Computed effects of substitutions in a nanobody directed at the sulfur carrier protein ThiS

The target was the sulfur carrier protein ThiS from a Verrucomicrobiota bacterium, and the binder was a nanobody; residues are numbered sequentially along each chain as shown.

Target sequence: MKTEMGKIIVNGEMRECLLPCTVADLLKELDLKPTQVVVERNGEVLPKARMASVLLHHGDSVEIILPVAGG

Starting binder sequence: QVQLAESGGGLVQAGGSLRLSCAASGRISSFHFLGWFRQAPGKERDFVAGIFTSDGETYYADSVKGRFTITRDNYKNTLYLQMDSLKPEDTAVYYCKGRTGSGRYGGGYSVWGQGTLVTVSS

This is the structural model for those sequences.
């Protein structure tokens, strides 16, 4: 099991981090909970149930969307 | 918003080469990130190669390092992917992506092209 510094794109910003890591790990680093957000990985919505198991790799593009409360 | 369109896909024999183009309807310099992704049948869309436009740094998925080269031409507003030493496992629909400057949640935008099919025969 290897981790190494790599790059991912989060909402258009480059983020260096040890990869691979889970989507849940990323959210924790950003002080966000899976219940607060919708996450797309490489253009595809990621169900909340999969966030703790889906790995991010070098180059992955993540969009974190906070739904508008009370709209 | 800038739109993206891929071209250059096709059928090629293993060991061959192919160059993909991603034409933008406007300035690609407006993107912080430009990159190529691919989706093989039955698989999720995965990263291939990218450029961070602020410093021009390029990076690649391990599976394509040394074989693929990403470049851009800001004058022509085109992103390229030169694919050499192609393997059957490179068969996929290839998509280009642009992402503008960030903002917290809802800042900027991202755009994907429609995709271009690359088939590598053994």

All structures and outcomes reported here were computed by a structure prediction model, and none has been tested by experiment.

The consequence of Lys97Thr for complex formation with the target was predicted to be a large loss, and the starting design remained the running best. In CDR3 of the binder, Lys97 had hydrogen-bonded to target Ser61, packed against it and formed a salt bridge with target Glu63. The model could not place Thr97 reliably. Threonine carries no charge, so the loss of the pairing with Glu63 probably contributed.

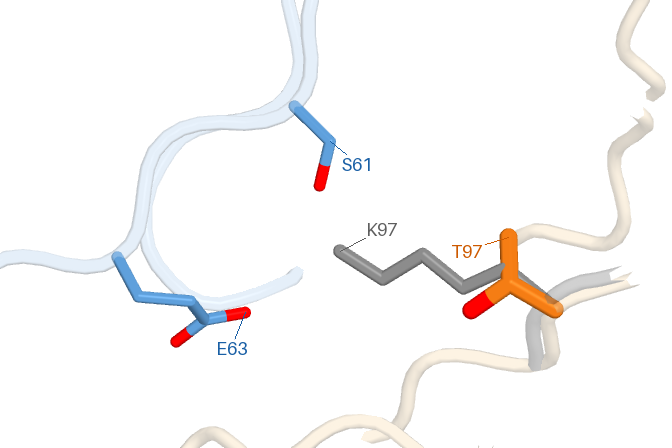
Lys97Thr laid onto the earlier design's pose, with the old side chain in gray, the new one in orange and target residues Ser61 and Glu63 in blue. The close-ups each come from a single predicted structure, whose polar contacts are dashed; the text follows the consensus of the predictions, so the two can differ.

When it came to Arg99Asn + Ser102Tyr, predicted binding to the target got worse, and the pair was dropped. Both positions lie in CDR3. Arg99 had packed on target Asn11, Gly12 and Glu63, hydrogen-bonded to the backbone of Asn11 and paired with Glu63, whereas Ser102 had only grazed Asn11 and Glu13. Neither new side chain was positioned with confidence. Asparagine cannot replace arginine's charge, which may have mattered, but the two effects could not be separated.

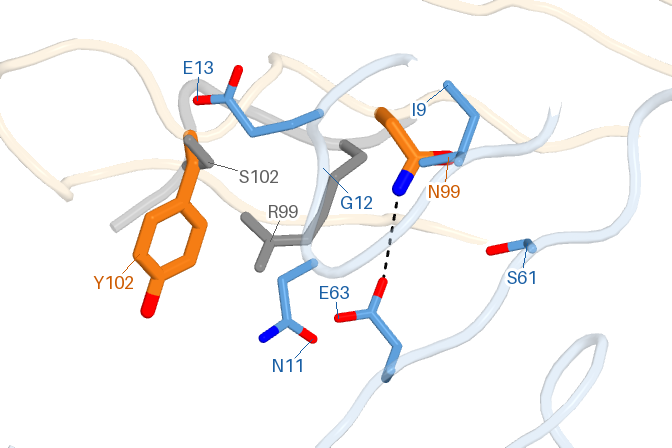
Arg99Asn + Ser102Tyr, shown with target residues Ile9, Asn11, Gly12, Glu13, Ser61 and Glu63.

Lys97Arg was, relative to the running best, predicted to be neutral for binding the target, so the starting design was kept. Arg97 retained the hydrogen bond to target Ser61 and the salt bridge with target Glu63, losing only the packing that Lys97 had made on Ser61. The shared positive charge plausibly explains why the exchange was tolerated.

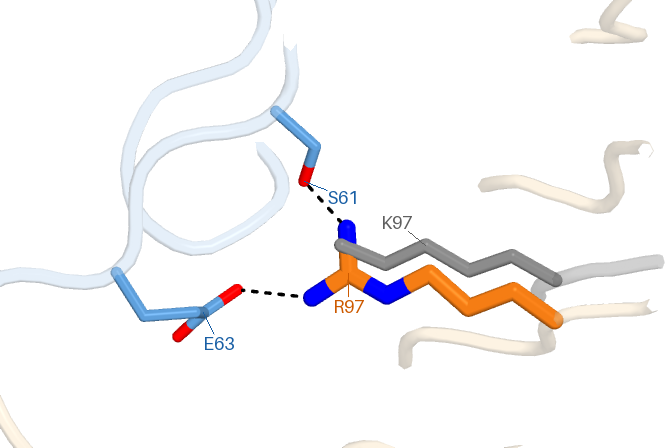
Lys97Arg, shown with target residues Ser61 and Glu63.

The modelled complex suggested that Tyr59Arg, versus the running best, greatly loosened binding to the target, and the substitution was not retained. Tyr59, in CDR2, had packed on target His58. No dependable position was found for Arg59. Target Lys7 lies close to this site, so a second positive charge was probably unwelcome there.

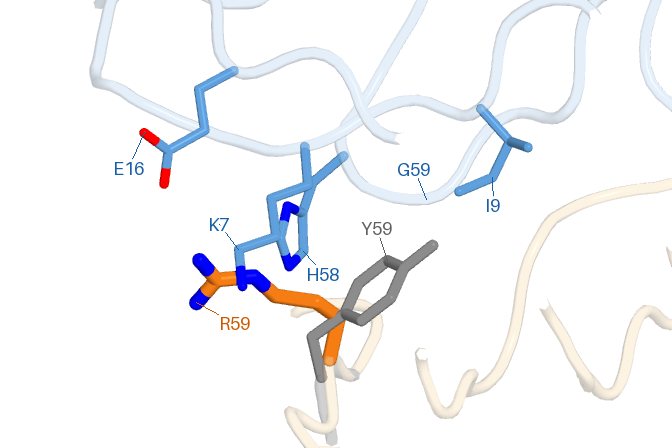
Tyr59Arg laid onto the earlier design's pose, with target residues Lys7, Ile9, Glu16, His58 and Gly59.

The outcome of Thr100Arg was a predicted loss of binding to the target, and the starting design stayed in place. Thr100 sits in CDR3, where it had made only marginal contact with target Gly12. The model gave no trustworthy placement for Arg100. With so little contact before and none resolved after, the interface did not explain the loss.

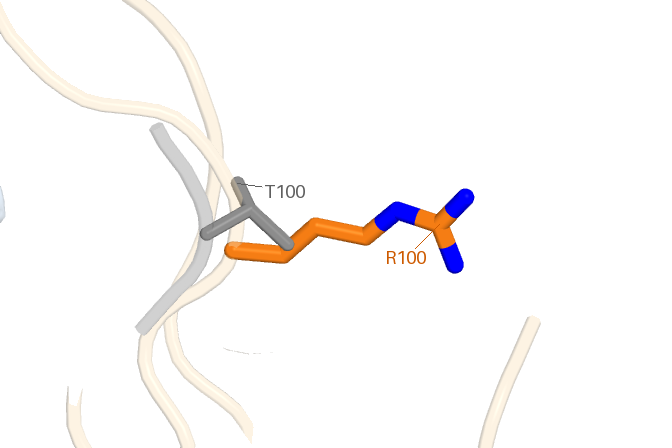
Thr100Arg, with no target residue close enough to be drawn.

Arg99Lys had, as its predicted consequence for complex formation with the target, a large loss, and it was set aside. The original Arg99 had packed on target Asn11, Gly12 and Glu63, hydrogen-bonded to the backbone of Asn11 and formed a salt bridge with Glu63. Lys99 could not be located confidently. Because lysine is also positively charged, charge alone was apparently insufficient; arginine's larger polar group may have suited the site better.

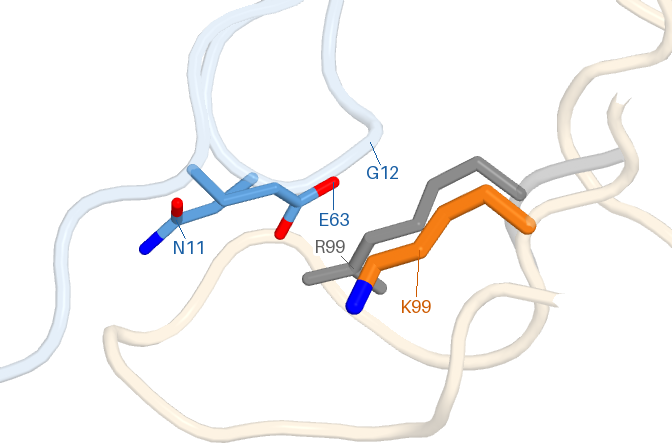
Arg99Lys, shown with target residues Asn11, Gly12 and Glu63.

With Phe33Trp + Arg99Thr, predicted binding to the target got worse, and neither substitution was carried forward. Phe33, in CDR1, had packed on target Ile9, while Arg99 had held its contacts with target Asn11, Gly12 and Glu63. Both replacements were left without a reliable position. Threonine lacks the charge that had paired with Glu63, a likely contributor, but the variant did not reveal how much the tryptophan added or subtracted.

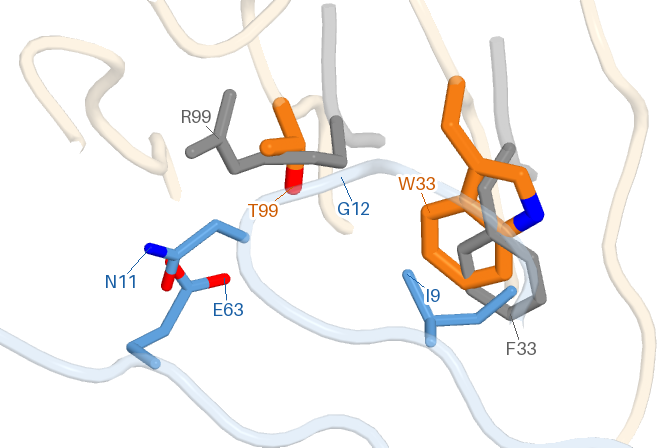
Phe33Trp + Arg99Thr, shown with target residues Ile9, Asn11, Gly12 and Glu63.

His32Trp + Ser110Asn was, relative to the running best, predicted to be strongly detrimental to binding the target, and the starting design was retained. His32 in CDR1 had touched target Gly12 lightly, and Ser110 in CDR3 had done the same with target Glu63. Neither Trp32 nor Asn110 was placed with confidence. Tryptophan is much bulkier than histidine and may have fitted poorly, although the pair did not isolate its effect.

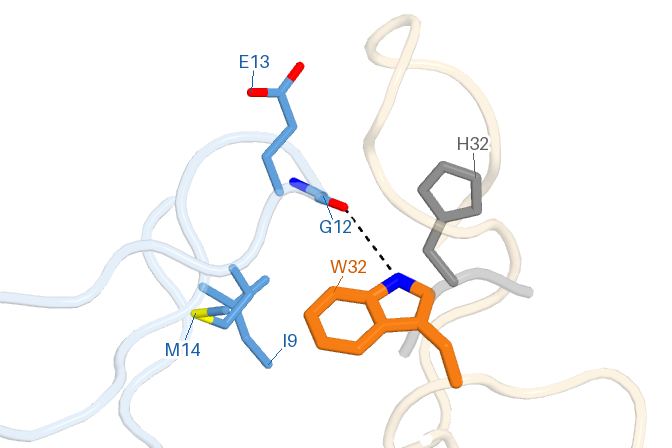
His32Trp from the paired variant, shown with target residues Ile9, Gly12, Glu13 and Met14.

The modelled complex suggested that Phe52Gln + Arg99Tyr, versus the running best, greatly loosened binding to the target; the pair was rejected. Phe52, in CDR2, had packed on target Ile9 and Met14, and Arg99 had packed on Asn11, Gly12 and Glu63 while pairing with Glu63. The new side chains had no dependable placement. One exchange put a polar group beside nonpolar residues and the other removed a charge; either could have contributed.

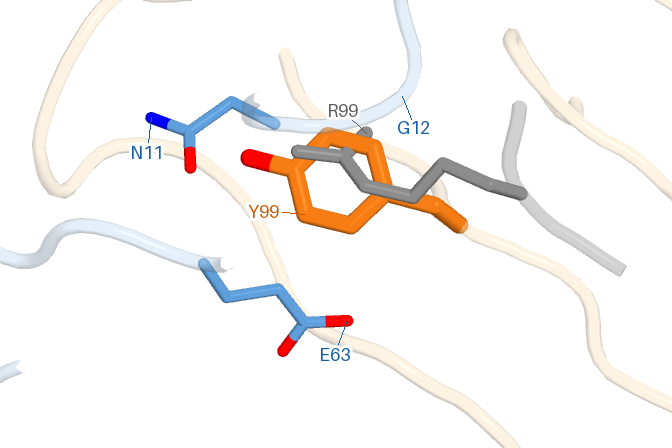
Arg99Tyr from the paired variant, shown with target residues Asn11, Gly12 and Glu63.

The outcome of Tyr105Gly was predicted to be no real change in binding to the target, so the running best was still the starting design. Tyr105, in CDR3, had packed on target Leu32, Ile64 and Leu66. Gly105, which has no side chain beyond hydrogen, made no lasting contact. The lost packing would suggest a penalty, and the contacts did not explain its absence.

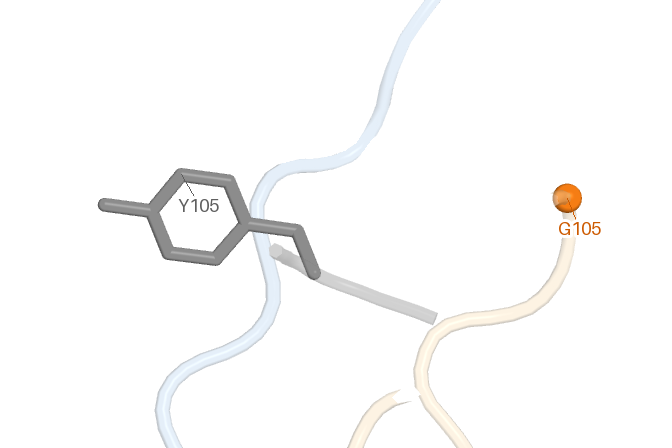
Tyr105Gly with the old binder laid onto the new pose, and no target residue close enough to be drawn.

For Tyr59Leu, the predicted consequence for complex formation with the target was a gain, and the variant became the running best. Tyr59 had packed on target His58 alone, whereas Leu59 packed on both Lys7 and His58. A compact, uncharged, nonpolar side chain probably suited this CDR2 position, where it could lie against the carbon chain of Lys7 without adding charge.

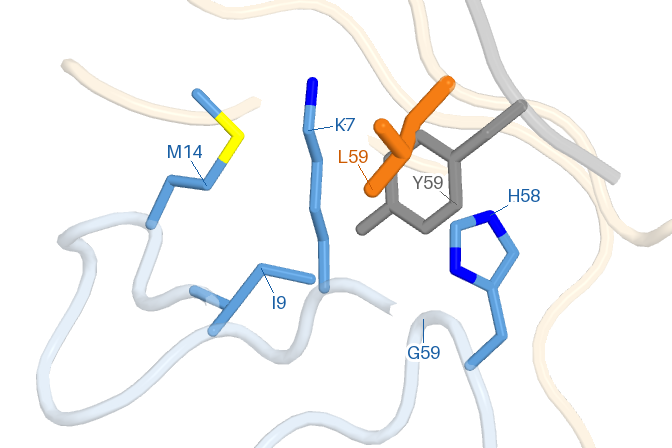
Tyr59Leu, shown with target residues Lys7, Ile9, Met14, His58 and Gly59.

When Arg99Lys was made in this new background, predicted binding to the target got worse, and the Leu59 design was kept. Both Arg99 and Lys99 packed on target Asn11, Gly12 and Glu63, and both formed the salt bridge with Glu63. The listed contacts therefore did not account for the loss, though the preference for arginine matched the earlier result.

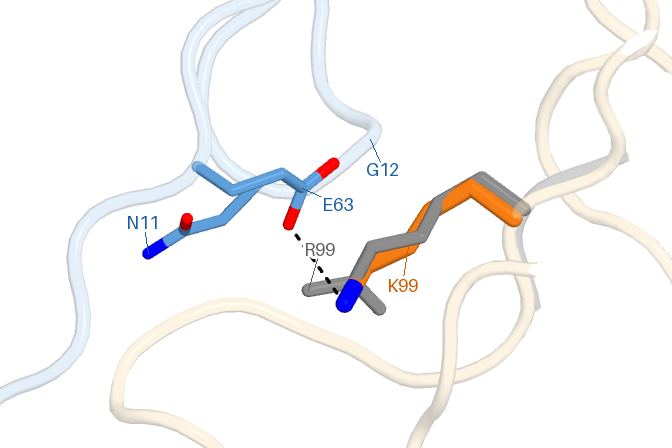
Arg99Lys in the Leu59 background, shown with target residues Asn11, Gly12 and Glu63.

Tyr105Leu was, relative to the running best, predicted to be neutral for binding the target, and it was not adopted. Leu105 packed on the same target residues as Tyr105 had: Leu32, Ile64 and Leu66. Both side chains can make nonpolar contact, which fits the unchanged result, but the similar outcome with glycine indicated that this packing counted for little in the prediction.

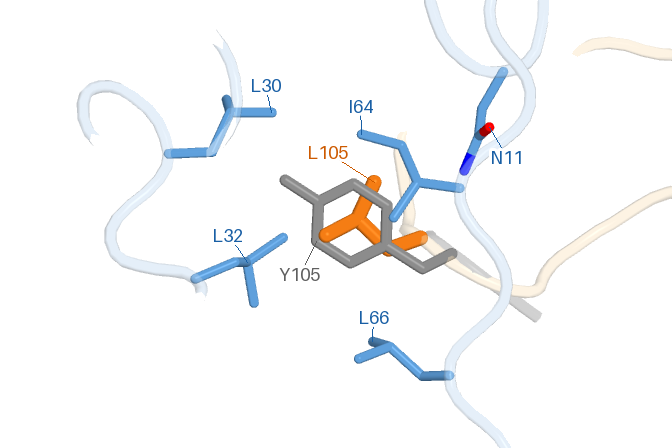
Tyr105Leu, shown with target residues Asn11, Leu30, Leu32, Ile64 and Leu66.

The modelled complex suggested that Phe33Tyr, versus the running best, tightened binding to the target, and the variant became the new running best. Tyr33 kept the packing on target Ile9. Elsewhere, the Arg45 backbone gained a hydrogen bond to target Arg41, Ser102 packed on Glu13 and Ser110 hydrogen-bonded to Glu63, while Leu59 lost its packing on His58. Tyrosine keeps the aromatic ring and adds a hydroxyl, which may suit a site with both nonpolar and polar surroundings.

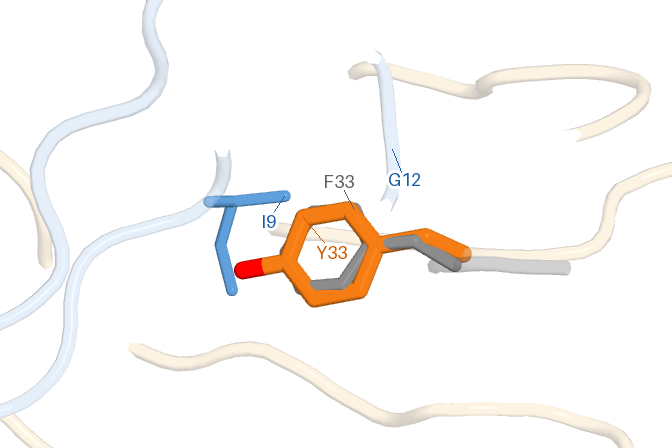
Phe33Tyr, shown with target residues Ile9 and Gly12.

The outcome of Phe52Met + Ser102Asn was a predicted gain in binding to the target, and both substitutions were carried forward. Met52 kept the packing on target Met14 but not on Ile9; Asn102 only skimmed Asn11 and Glu13, where Ser102 had hydrogen-bonded to Glu13. His32 exchanged a hydrogen bond to the Gly12 backbone for one to Glu13, Leu59 gained packing on Met14, and Ser110 lost its hydrogen bond to Glu63. Flexible, nonpolar methionine may suit Met14, but the pair was not separated.

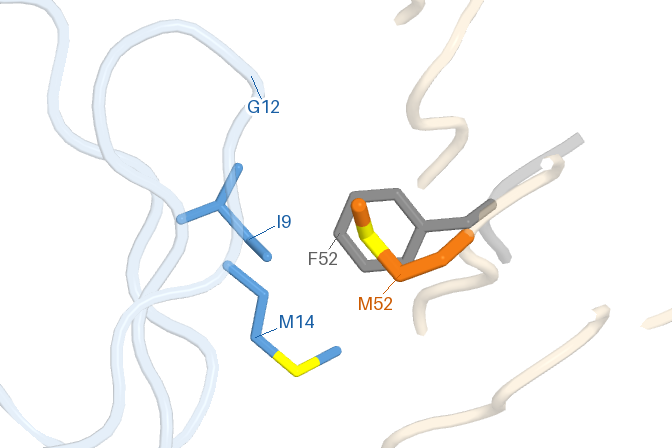
Phe52Met from the paired variant, shown with target residues Ile9, Gly12 and Met14.

Ser110Arg had no predicted consequence for complex formation with the target, and the running best was unchanged. Ser110 had brushed against target Glu63; Arg110 packed on Glu63 and formed a salt bridge with Glu40. The opposite charges explain the new pairing, but not why it brought no predicted benefit.

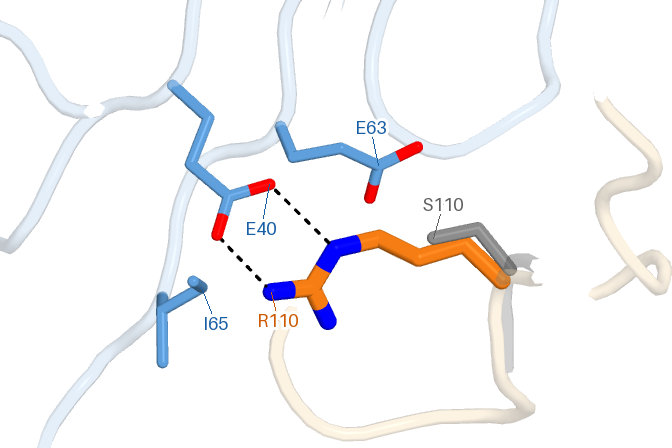
Ser110Arg, shown with target residues Glu40, Glu63 and Ile65.

With Arg99Asn + Ser110Gly, predicted binding to the target got worse, and the pair was discarded. Asn99 packed only on target Gly12 and replaced the salt bridge with Glu63 by a hydrogen bond. Gly110 still made slight contact with Glu63, and His32 lost its hydrogen bond to Glu13. The missing charge at position 99 was a plausible cause, though the glycine's share remained unknown.

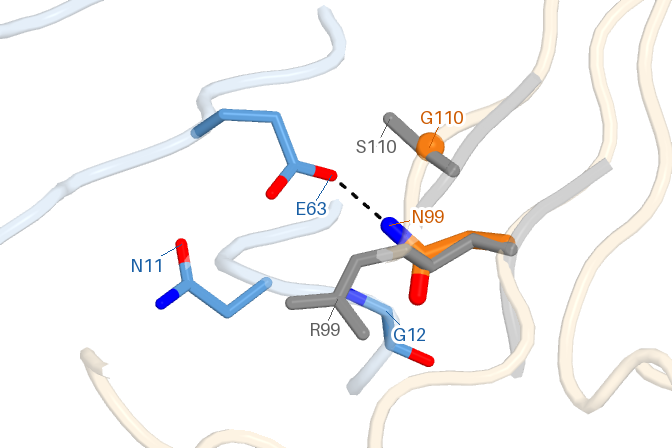
Arg99Asn + Ser110Gly, shown with target residues Asn11, Gly12 and Glu63.

Lys97Thr was, relative to the running best, again predicted to be detrimental to binding the target, and Lys97 was retained. In this background Lys97 had hydrogen-bonded to target Ser61 and paired with Glu63; Thr97 made no stable contact with the target. The result again fitted a need for positive charge opposite Glu63.

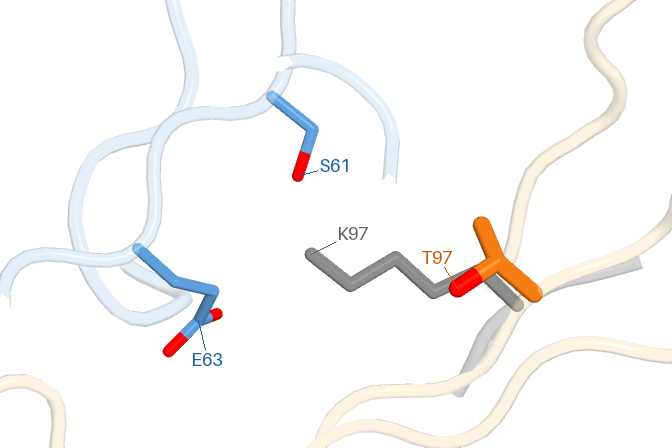
Lys97Thr in the later background, shown with target residues Ser61 and Glu63.

The modelled complex suggested that Leu59Gly, versus the running best, loosened binding to the target, and it was not carried forward. Leu59 had packed on target Lys7, Met14 and His58, and Gly59 held none of these contacts. Glu57 also lost its packing on Met14, while Phe47 gained packing on His58. The absence of a nonpolar side chain probably accounted for the loss.

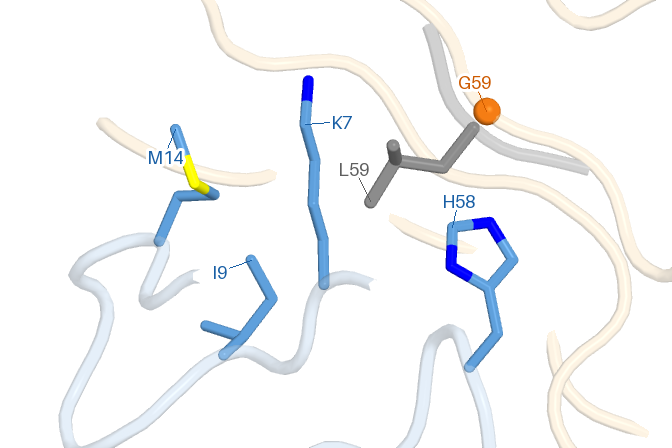
Leu59Gly, shown with target residues Lys7, Ile9, Met14 and His58.

The overall best was therefore the design carrying Tyr59Leu, Phe33Tyr and Phe52Met + Ser102Asn, predicted to bind far better than the starting design, with moderate confidence in its interface.

Final binder sequence: QVQLAESGGGLVQAGGSLRLSCAASGRISSFHYLGWFRQAPGKERDFVAGIMTSDGETLYADSVKGRFTITRDNYKNTLYLQMDSLKPEDTAVYYCKGRTGNGRYGGGYSVWGQGTLVTVSS

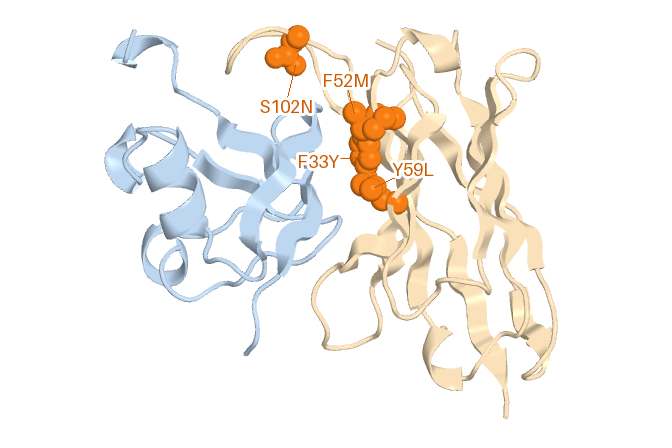
The whole final complex, with the target in pale blue, the binder in pale orange and the side chains that differ from the start as orange spheres.

Overall, the predictions favored a binder that places positive charge opposite target Glu63. At position 97, lysine and arginine were interchangeable and threonine was poor; at position 99, arginine was preferred even to lysine, and every variant lacking it was predicted to be worse. Position 59 favored leucine against Lys7, Met14 and His58, with arginine and glycine best avoided. Position 33 favored tyrosine against Ile9. Methionine at 52 is a reasonable choice facing Met14, but its benefit was seen only together with Asn102. Position 105 tolerated tyrosine, leucine and glycine, and arginine at 110 brought no gain despite a new salt bridge. Arginine at 100 was unfavorable, and tryptophan at 32 or 33 remains doubtful because it was tried only in pairs. The framework contacts, including Glu44 with target Arg41 and Arg50, and Phe37 and Trp112 against the Asn42 region, were never varied; keeping them is prudent, but their importance was not tested.